Engineer: The target is a putative tail assembly chaperone: MIMKYFKDSNSAVYAYPSDGSQDAFIKDGLIPITEKEAMDIVNPPKTNGELLQAEMQVISSAYQEDIDALNQAYLAAVVSDGPGEVAKQQAVRDAITARKAQYAADKEAARLKYPV

The starting antibody Fv is: VH: QVQLVQSGAEVKKPGSSVKVSCKASGGIFSRYTISWVRQAPGQGLEWMGWIILAIDYINYAQKFQGRVIITADESSNTAYMELNSLKSEDTAVYYCAKELNELLWFLYKKDLEYENIWGQGTMVTVSS VL: DIVLTQTPLSLPVSLGDQASISCRSSQSLLRSIYYNPLHWYLQKPGQSPKLLIYKASNRASGVPDRFSGSGSGTDFTLKISRVEAEDLGVYFCSQNVSSKPMTFGAGTKLELK

This is the structural model for those sequences.
């Protein structure tokens, strides 16, 4: 069903069938608007602040998952009695340091992408 | 150049076990991540687990937890996958594959050349 | 587990056609700004899978430039600009987020009409 759209003085959105079957019920004083205008009123575009917050959540979640996995790998290396356990522990510590540095860089890049 | 050569085809009875080997050559085996992936006839790829050799980190797919054991012998550059309590639905080609270690990617990213090499596959048939 | 959904599952083509295959992830694969561990493989009958595209958009060594990958986060695409006979087979996407179990898409069979 194809709809036509109107708004009132308070920006409330009204929709009626385009075929005119309900035109007798259209309230006086409504302003005709496009479908795009109606959708922008009911679903406004996201702000830079909203986009930044969403990206920060993805970045933070990915960081925490990777750090949790590296912490588990460190515990496994500590329990190991193999002749290479010191090197494996050091490899995990180095990976944690590098992951933290990347997390800081990712947060800065997100702030530049969505300035608020 | 990295190559992975797997052990030969096996025919097994239900309830038994199979251990597939994967011998690596070319490169530094202690830095590899070895995945085990199977493919039932006419079906897609199913990941079974991996071992990240540099840090002795092993992860198993939940479906295989308790039935699969992944190990490696660094002195022989060989990884192993053992699947226990075999059933007819375990009939598949079993692959080993060298993956880049994404967990350590952040450390080695500038020197990293993505290299993914698969073994030739090992057919395991489970029949009564 | 991260679920990868490929569409279509079967893609009939004529040689020389453009082909496009989609892979949608159940959660974002983004690990760093512009870094997604999403990879594409081709498996020909009787062969092991072979890597085509790694980290969403990078062609593996020896892969012709008619193959391209794009996408980030949850939505990824593999395109073949002009299909050749050696391109026929089954295409899989995979994710190998190392902190999570690796998973594969169900595959897309690229075949002649």
């Amino acid at each position: 069903m194809i709809m036509k759209y109107f708004k009132d003085s308070n920006s409330a959105v009204y929709a009626y069938p385009s075929d005119g079957s309900q035109d007798a019920f259209i309230k006086d004083g409504l302003i005709p608007i496009t479908e795009k205008e109606a959708m922008d009123i009911v679903n406004p575009p996201k702000t830079n602040g909203e986009l930044l917050q969403a990206e920060m959540q993805v970045i933070s979640s990915a960081y925490q998952e990777d750090i949790d996995a590296l912490n588990q790998a460190y515990l496994a290396a500590v329990v190991s009695d193999g002749p290479g356990e010191v090197a494996k522990q050091q490899a995990v510590r180095d990976a944690i340091t590098a992951r933290k540095a990347q997390y800081a860089a990712d947060k800065e890049a997100a702030r530049l992408k969505y300035p608020v | 150049q990295v190559q992975l050569v797997q052990s030969g085809a096996e025919v097994k009875k239900p309830g038994s076990s199979v251990k597939v080997s994967c011998k690596a050559s070319g490169g530094i085996f202690s830095r590899y991540t070895i995945s085990w992936v199977r493919q039932a006839p006419g079906q897609g790829l199913e990941w079974m687990g991996w071992i990240i050799l540099a840090i002795d980190y092993i992860n198993y797919a939940q479906k295989f937890q308790g039935r699969v054991i992944i190990t490696a012998d660094e002195s022989s550059n060989t990884a192993y996958m053992e699947l226990n309590s075999l059933k007819s639905e375990d009939t598949a080609v079993y692959y080993c594959a060298k993956e880049l270690n994404e967990l350590l990617w952040f450390l080695y990213k500038k020197d990293l050349e993505y290299e993914n090499i698969w073994g030739q596959g090992t057919m395991v048939t489970v029949s009564s | 587990d991260i679920v990868l959904t490929q569409t279509p599952l079967s893609l009939p083509v004529s040689l020389g056609d453009q082909a496009s295959i989609s892979c949608r992830s159940s959660q974002s694969l983004l690990r760093s700004i512009y870094y997604n561990p999403l990879h594409w493989y081709l498996q020909k009958p009787g062969q092991s899978p072979k890597l085509l595209i790694y980290k969403a958009s990078n062609r593996a060594s020896g892969v012709p430039d008619r193959f391209s990958g794009s996408g980030s986060g949850t939505d990824f695409t593999l395109k073949i600009s002009r299909v050749e006979a050696e391109d026929l087979g089954v295409y899989f996407c995979s994710q190998n987020v190392s902190s999570k179990p690796m998973t594969f898409g169900a595959g897309t069979k690229l075949e002649l009409k």

Where do they meet?

Analyst: On a helical surface of the target between E55 and K113, mixing charged side chains with alanines and other nonpolar residues. Numbering is sequential along each chain, and residues not assigned to VH or VL are the target's. Every structure and binding effect here is a model's estimate, with nothing measured.

Engineer: Is the variant with VH I55L, VL R31D and VL S32P a stronger or weaker binder than the start?

Analyst: Far weaker, by prediction, with no reliable pose. Originally, VH I55 rests on A91 and V92, VL S32 touches Q102, and VL R31 forms salt bridges with E65 and D66. Aspartate would plausibly repel those acids.

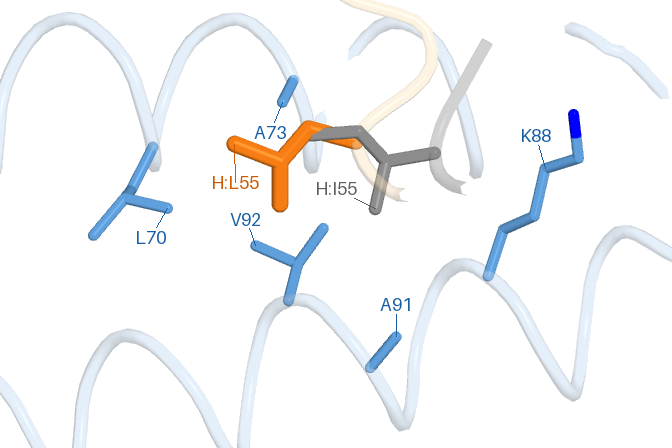
VH I55L near A91 and V92, with the old side chain gray, the new one orange and target residues blue. The close-ups each come from a single predicted structure, whose polar contacts are dashed; the description keeps to bonds found in a majority of the models.

Engineer: Would VH K109T, VL R31E and VL S32Y compromise the hold?

Analyst: Likely, and severely; the model cannot place the antibody confidently. Another acid faces E65 and D66, and threonine may be too short to keep the hydrogen bond from VH K109 to Q102.

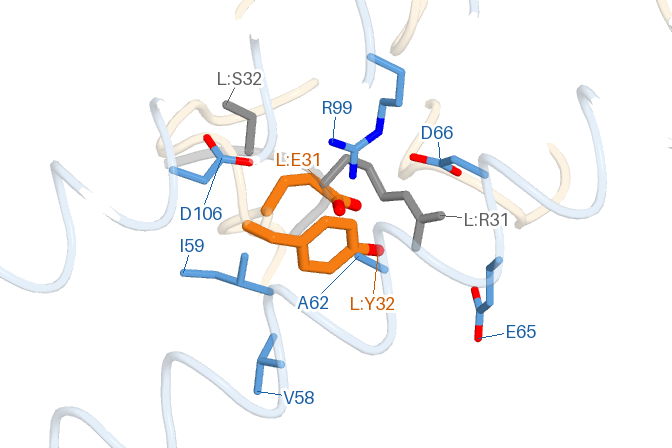
VL R31E and S32Y near E65, D66, R99 and D106.

Engineer: Might VH L53I, VH I55L and VL S99R bind more poorly?

Analyst: Yes, poorer binding is expected. VH L55 still covers A91 and V92, while VH 53 loses its faint touch on K88. VL 99 trades its hydrogen bond to D66 for a salt bridge with D68, and VL S98 picks up D66. These contacts don't clearly explain the decline.

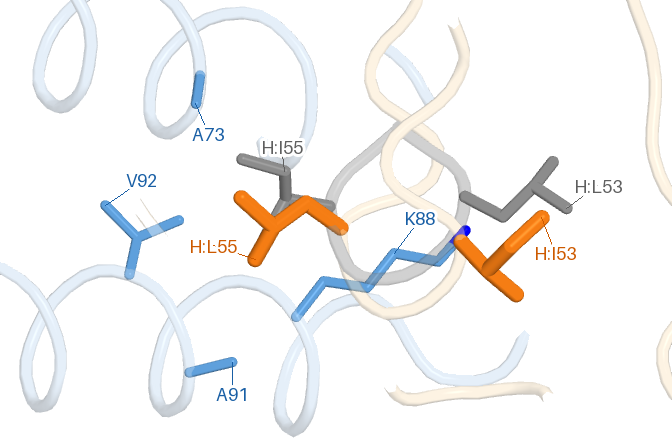
VH I55L and L53I near K88, A91 and V92.

Engineer: Stronger or weaker with VH Y57I, VL R31Y and VL S99R?

Analyst: Much weaker in the prediction, without a dependable pose. VH 57 gives up the ring that lies on A73, and VL 31 the charge that complements E65 and D66. Either could matter.

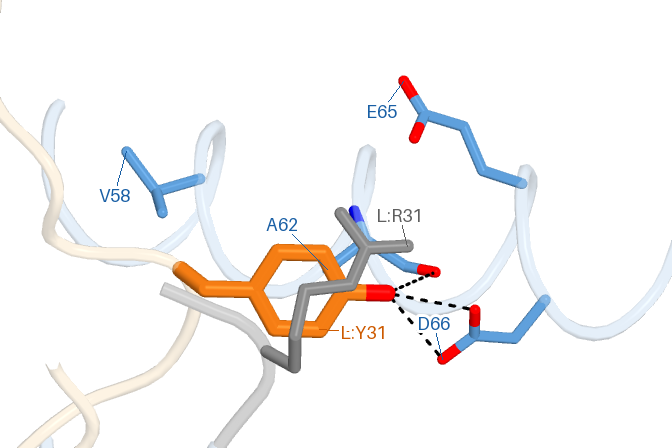
VL R31Y near A62, E65 and D66.

Engineer: Would VH L103V, VH F106R and VL S99P loosen the grip?

Analyst: Probably a great deal, and no clear pose emerges. VH F106, in CDR-H3, lies against A98, R99 and Q102, so arginine there could be repelled by R99. Valine shortens the side chain reaching L70, and proline removes the hydroxyl available to D66.

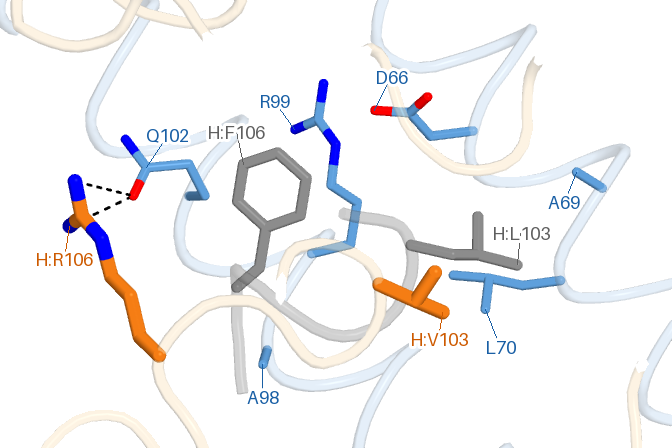
VH F106R and L103V near L70, A98, R99 and Q102.

Engineer: Should VH D56V, VH L103V and VL S32T bind more poorly?

Analyst: Yes, far poorer binding is expected, with the placement unresolved. Valine cannot replace the salt bridge from VH D56 to K88, though the other substitutions may share the cost.

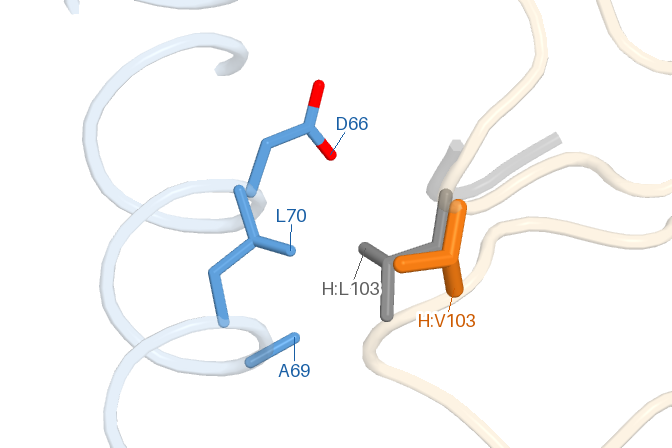
VH L103V near D66, A69 and L70.

Engineer: Is the variant with VH Y57F, VH L103V and VL R31W stronger or weaker?

Analyst: Predicted weaker. VH F57 contacts Q72 and A73, but VH V103 no longer reaches L70. VL W31 lies against A62, E65 and D66 and hydrogen-bonds to D66, which may only partly replace arginine's salt bridges.

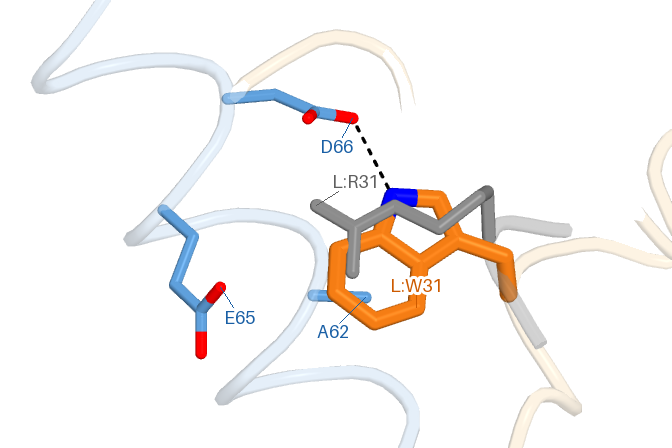
VL R31W near A62, E65 and D66.

Engineer: Would VH N101H, VL L30R and VL V97Y compromise the hold?

Analyst: Unlikely; it would probably tighten, making this the best design so far. In CDR-L1, VL R30 keeps leucine's contact with V58 and adds a salt bridge to E55, a plausible source of the gain. VL Y97 newly brushes A62 and E65, while VH 101 stays clear of the target. VL R31 loses its backbone hydrogen bonds and E65 bridge, and sits near the like-charged R99. All three substitutions carry forward.

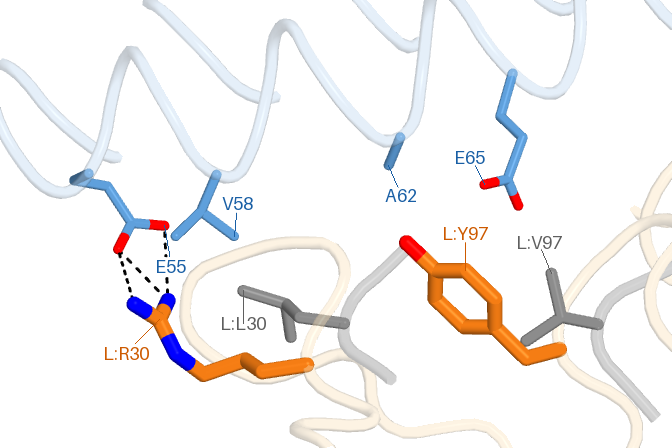
VL L30R and V97Y near E55, V58, A62 and E65.

Engineer: Might adding VL I33R, Y97F and S98R make binding poorer?

Analyst: Yes, much poorer binding is expected, with no trustworthy pose. In the best design so far, VL I33 nestles against E55, A110 and K113, where arginine might be crowded or repelled by the lysine. VL S98 also hydrogen-bonds to D66, a bond the larger side chain may disrupt.

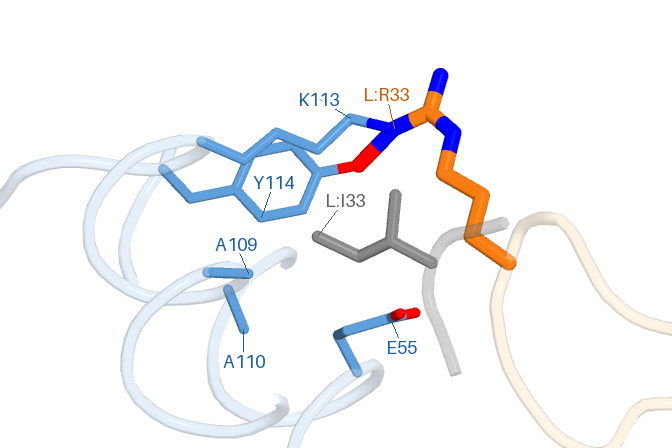
VL I33R near E55, A110 and K113.

Engineer: Stronger or weaker with VH Y57F, VH F106Y and VL K100R?

Analyst: Predicted stronger, and all three join the best design so far. VH F57 stays on A73 but gives up a hydrogen bond to Q72, and VH Y106 keeps the ring against A98, R99 and Q102. VL R100 retains the E65 salt bridge and now also lies against that residue, as does VL S98. That closer fit may help, though no substitution is isolated.

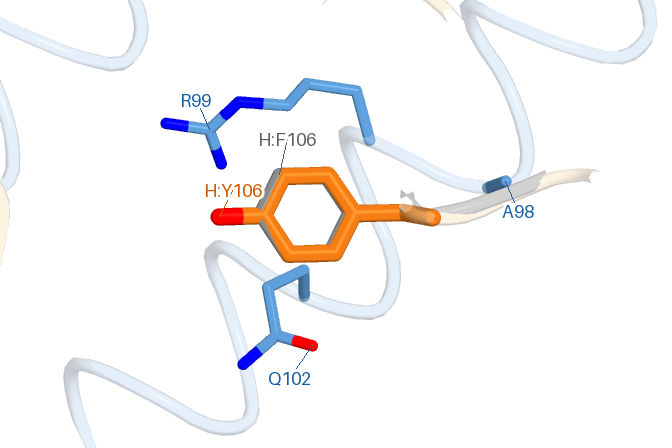
VH F106Y near A98, R99 and Q102.

Engineer: Would VH W105Q, VH E113D and VL L29V weaken the hold?

Analyst: Unlikely; it probably stays about the same, so they are not kept. None of these positions steadily touches the target before or after, and contacts elsewhere shift only a little.

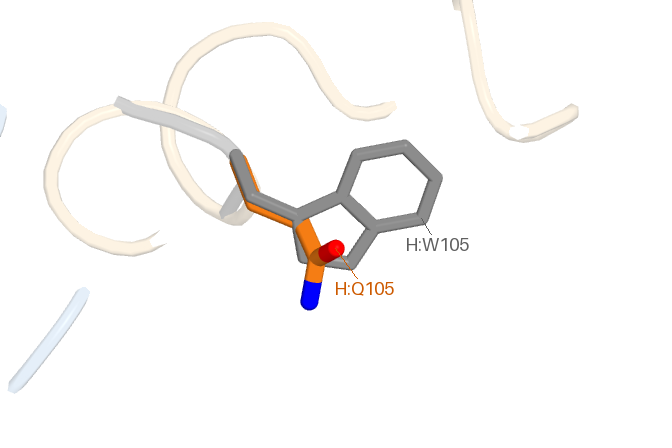
VH W105Q, with no target residue close enough to draw.

Engineer: Might VH L104Y, VH Y106I and VL R100K bind more poorly?

Analyst: Yes, that is the expectation. VH I106 keeps A98 and R99 but misses Q102, which also loses its hydrogen bond from VH K109. VL K100 only grazes E65, and VH 104 loses a slight touch on A95. The ring and the arginine seem to reach their partners better.

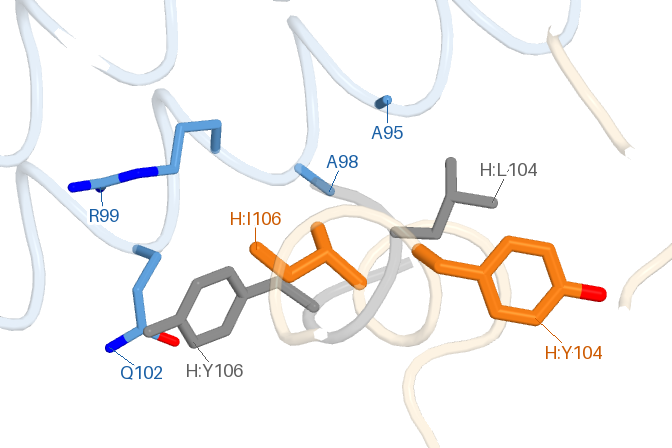
VH Y106I and L104Y near A95, A98, R99 and Q102.

Engineer: Is the variant with VH I55K, VH L103H and VL S98Y stronger or weaker?

Analyst: Predicted to be far weaker, with no settled pose. Polar side chains replace the nonpolar ones covering A91, V92, A69 and L70, which is probably costly. Tyrosine may also be too bulky where VL S98 now hydrogen-bonds to E65.

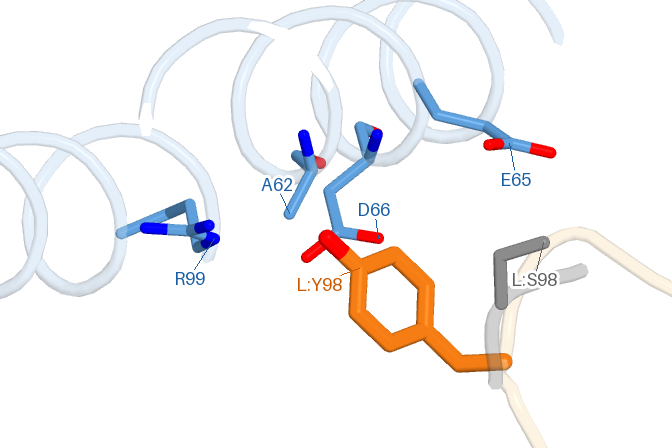
VL S98Y near A62, E65, D66 and R99, with the variant laid onto the earlier design's pose.

Engineer: Would VL S32T, Y34E and Y97M compromise the hold?

Analyst: Likely so. VL T32 touches D106 as serine does, VL 34 loses its light contact with K113, and VL 97 stops brushing S61 and A62. Such small changes leave the cause unclear.

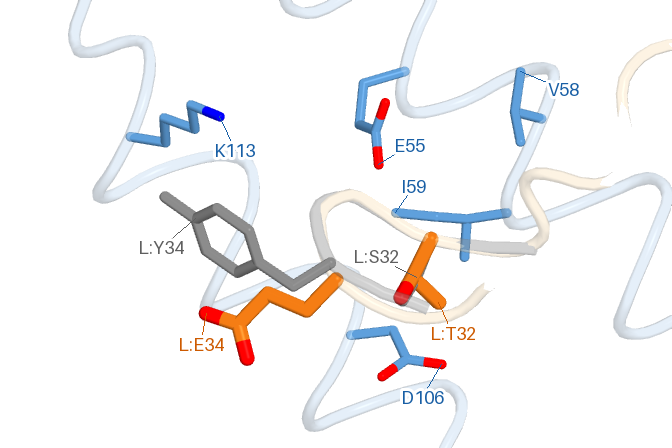
VL S32T and Y34E near D106 and K113.

Engineer: Should VH Y106F, VL R31K and VL S98K bind more poorly?

Analyst: Yes, far poorer binding is expected. VH F106 keeps the same partners, and VL K31 still bridges to D66. But VL 98 loses its hydrogen bond to E65, and VL R100 its salt bridge there. Disturbing that pair may contribute, though the contacts hardly explain so large a drop.

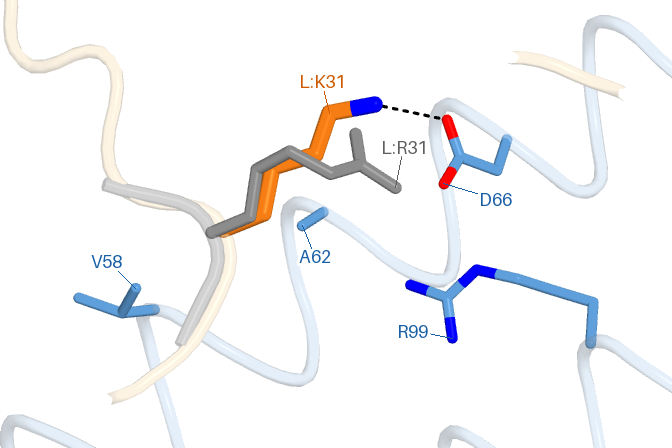
VL R31K near A62, D66 and R99.

Engineer: Stronger or weaker with VL R30K, S32P and Y97A?

Analyst: Much weaker, by prediction. VL K30 keeps the E55 bridge but leaves V58, VL A97 falls out of contact, and VL I33 loses K113. VL P32 adds I59 and A62, VL R31 regains E65, and K88 switches its salt bridge from VH D56 to VH E74. Proline may reshape CDR-L1 unfavorably despite the added contacts.

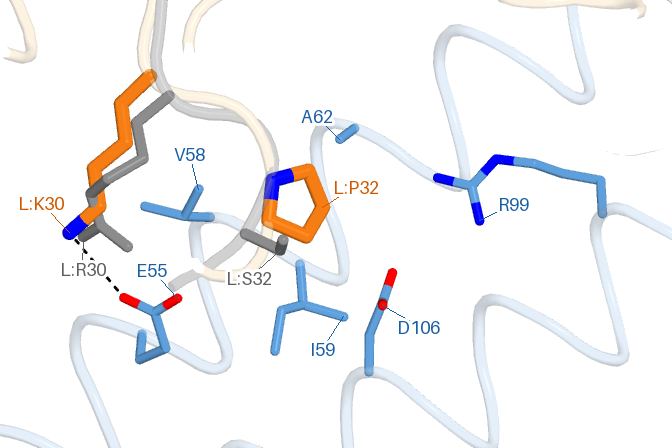
VL S32P and R30K near E55, V58, I59, A62 and D106.

Engineer: Which design comes out best overall?

Analyst: The one carrying VH Y57F, N101H and F106Y with VL L30R, V97Y and K100R: VH: QVQLVQSGAEVKKPGSSVKVSCKASGGIFSRYTISWVRQAPGQGLEWMGWIILAIDFINYAQKFQGRVIITADESSNTAYMELNSLKSEDTAVYYCAKELHELLWYLYKKDLEYENIWGQGTMVTVSS VL: DIVLTQTPLSLPVSLGDQASISCRSSQSLRRSIYYNPLHWYLQKPGQSPKLLIYKASNRASGVPDRFSGSGSGTDFTLKISRVEAEDLGVYFCSQNYSSRPMTFGAGTKLELK

It is predicted to bind far better than the start, with moderate confidence in the modelled interface.

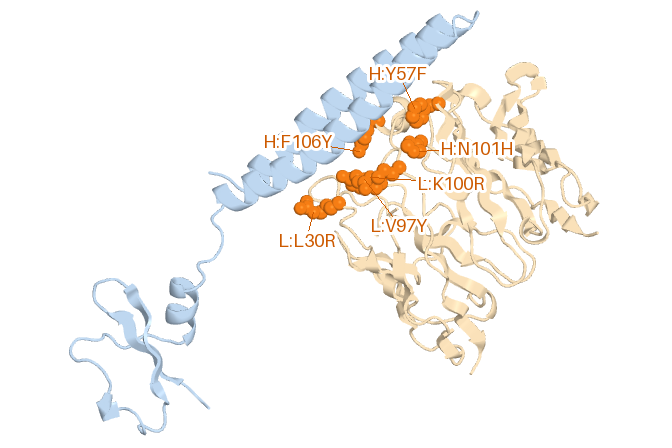
The final complex, with the target pale blue, the binder pale orange and side chains that differ from the start as orange spheres.

Engineer: What does this target want from a binder?

Analyst: The predictions favor arginines at VL 30, 31 and 100, facing E55, D66 and E65, with a small serine at VL 98 bonding to E65. They favor nonpolar side chains over the nonpolar patches: VH I55 on A91 and V92, VH F57 on A73, VH L103 on A69 and L70, VH L107 on A98, and VL I33 on A110. An aromatic ring suits VH 106, while VH D56 pairs with K88 and VH K109 with Q102.

They disfavor replacing VL R31, even with lysine, enlarging VL S32 or S98, and putting valine or histidine at VH 103. Because substitutions always come in groups, each preference for a single position remains an inference.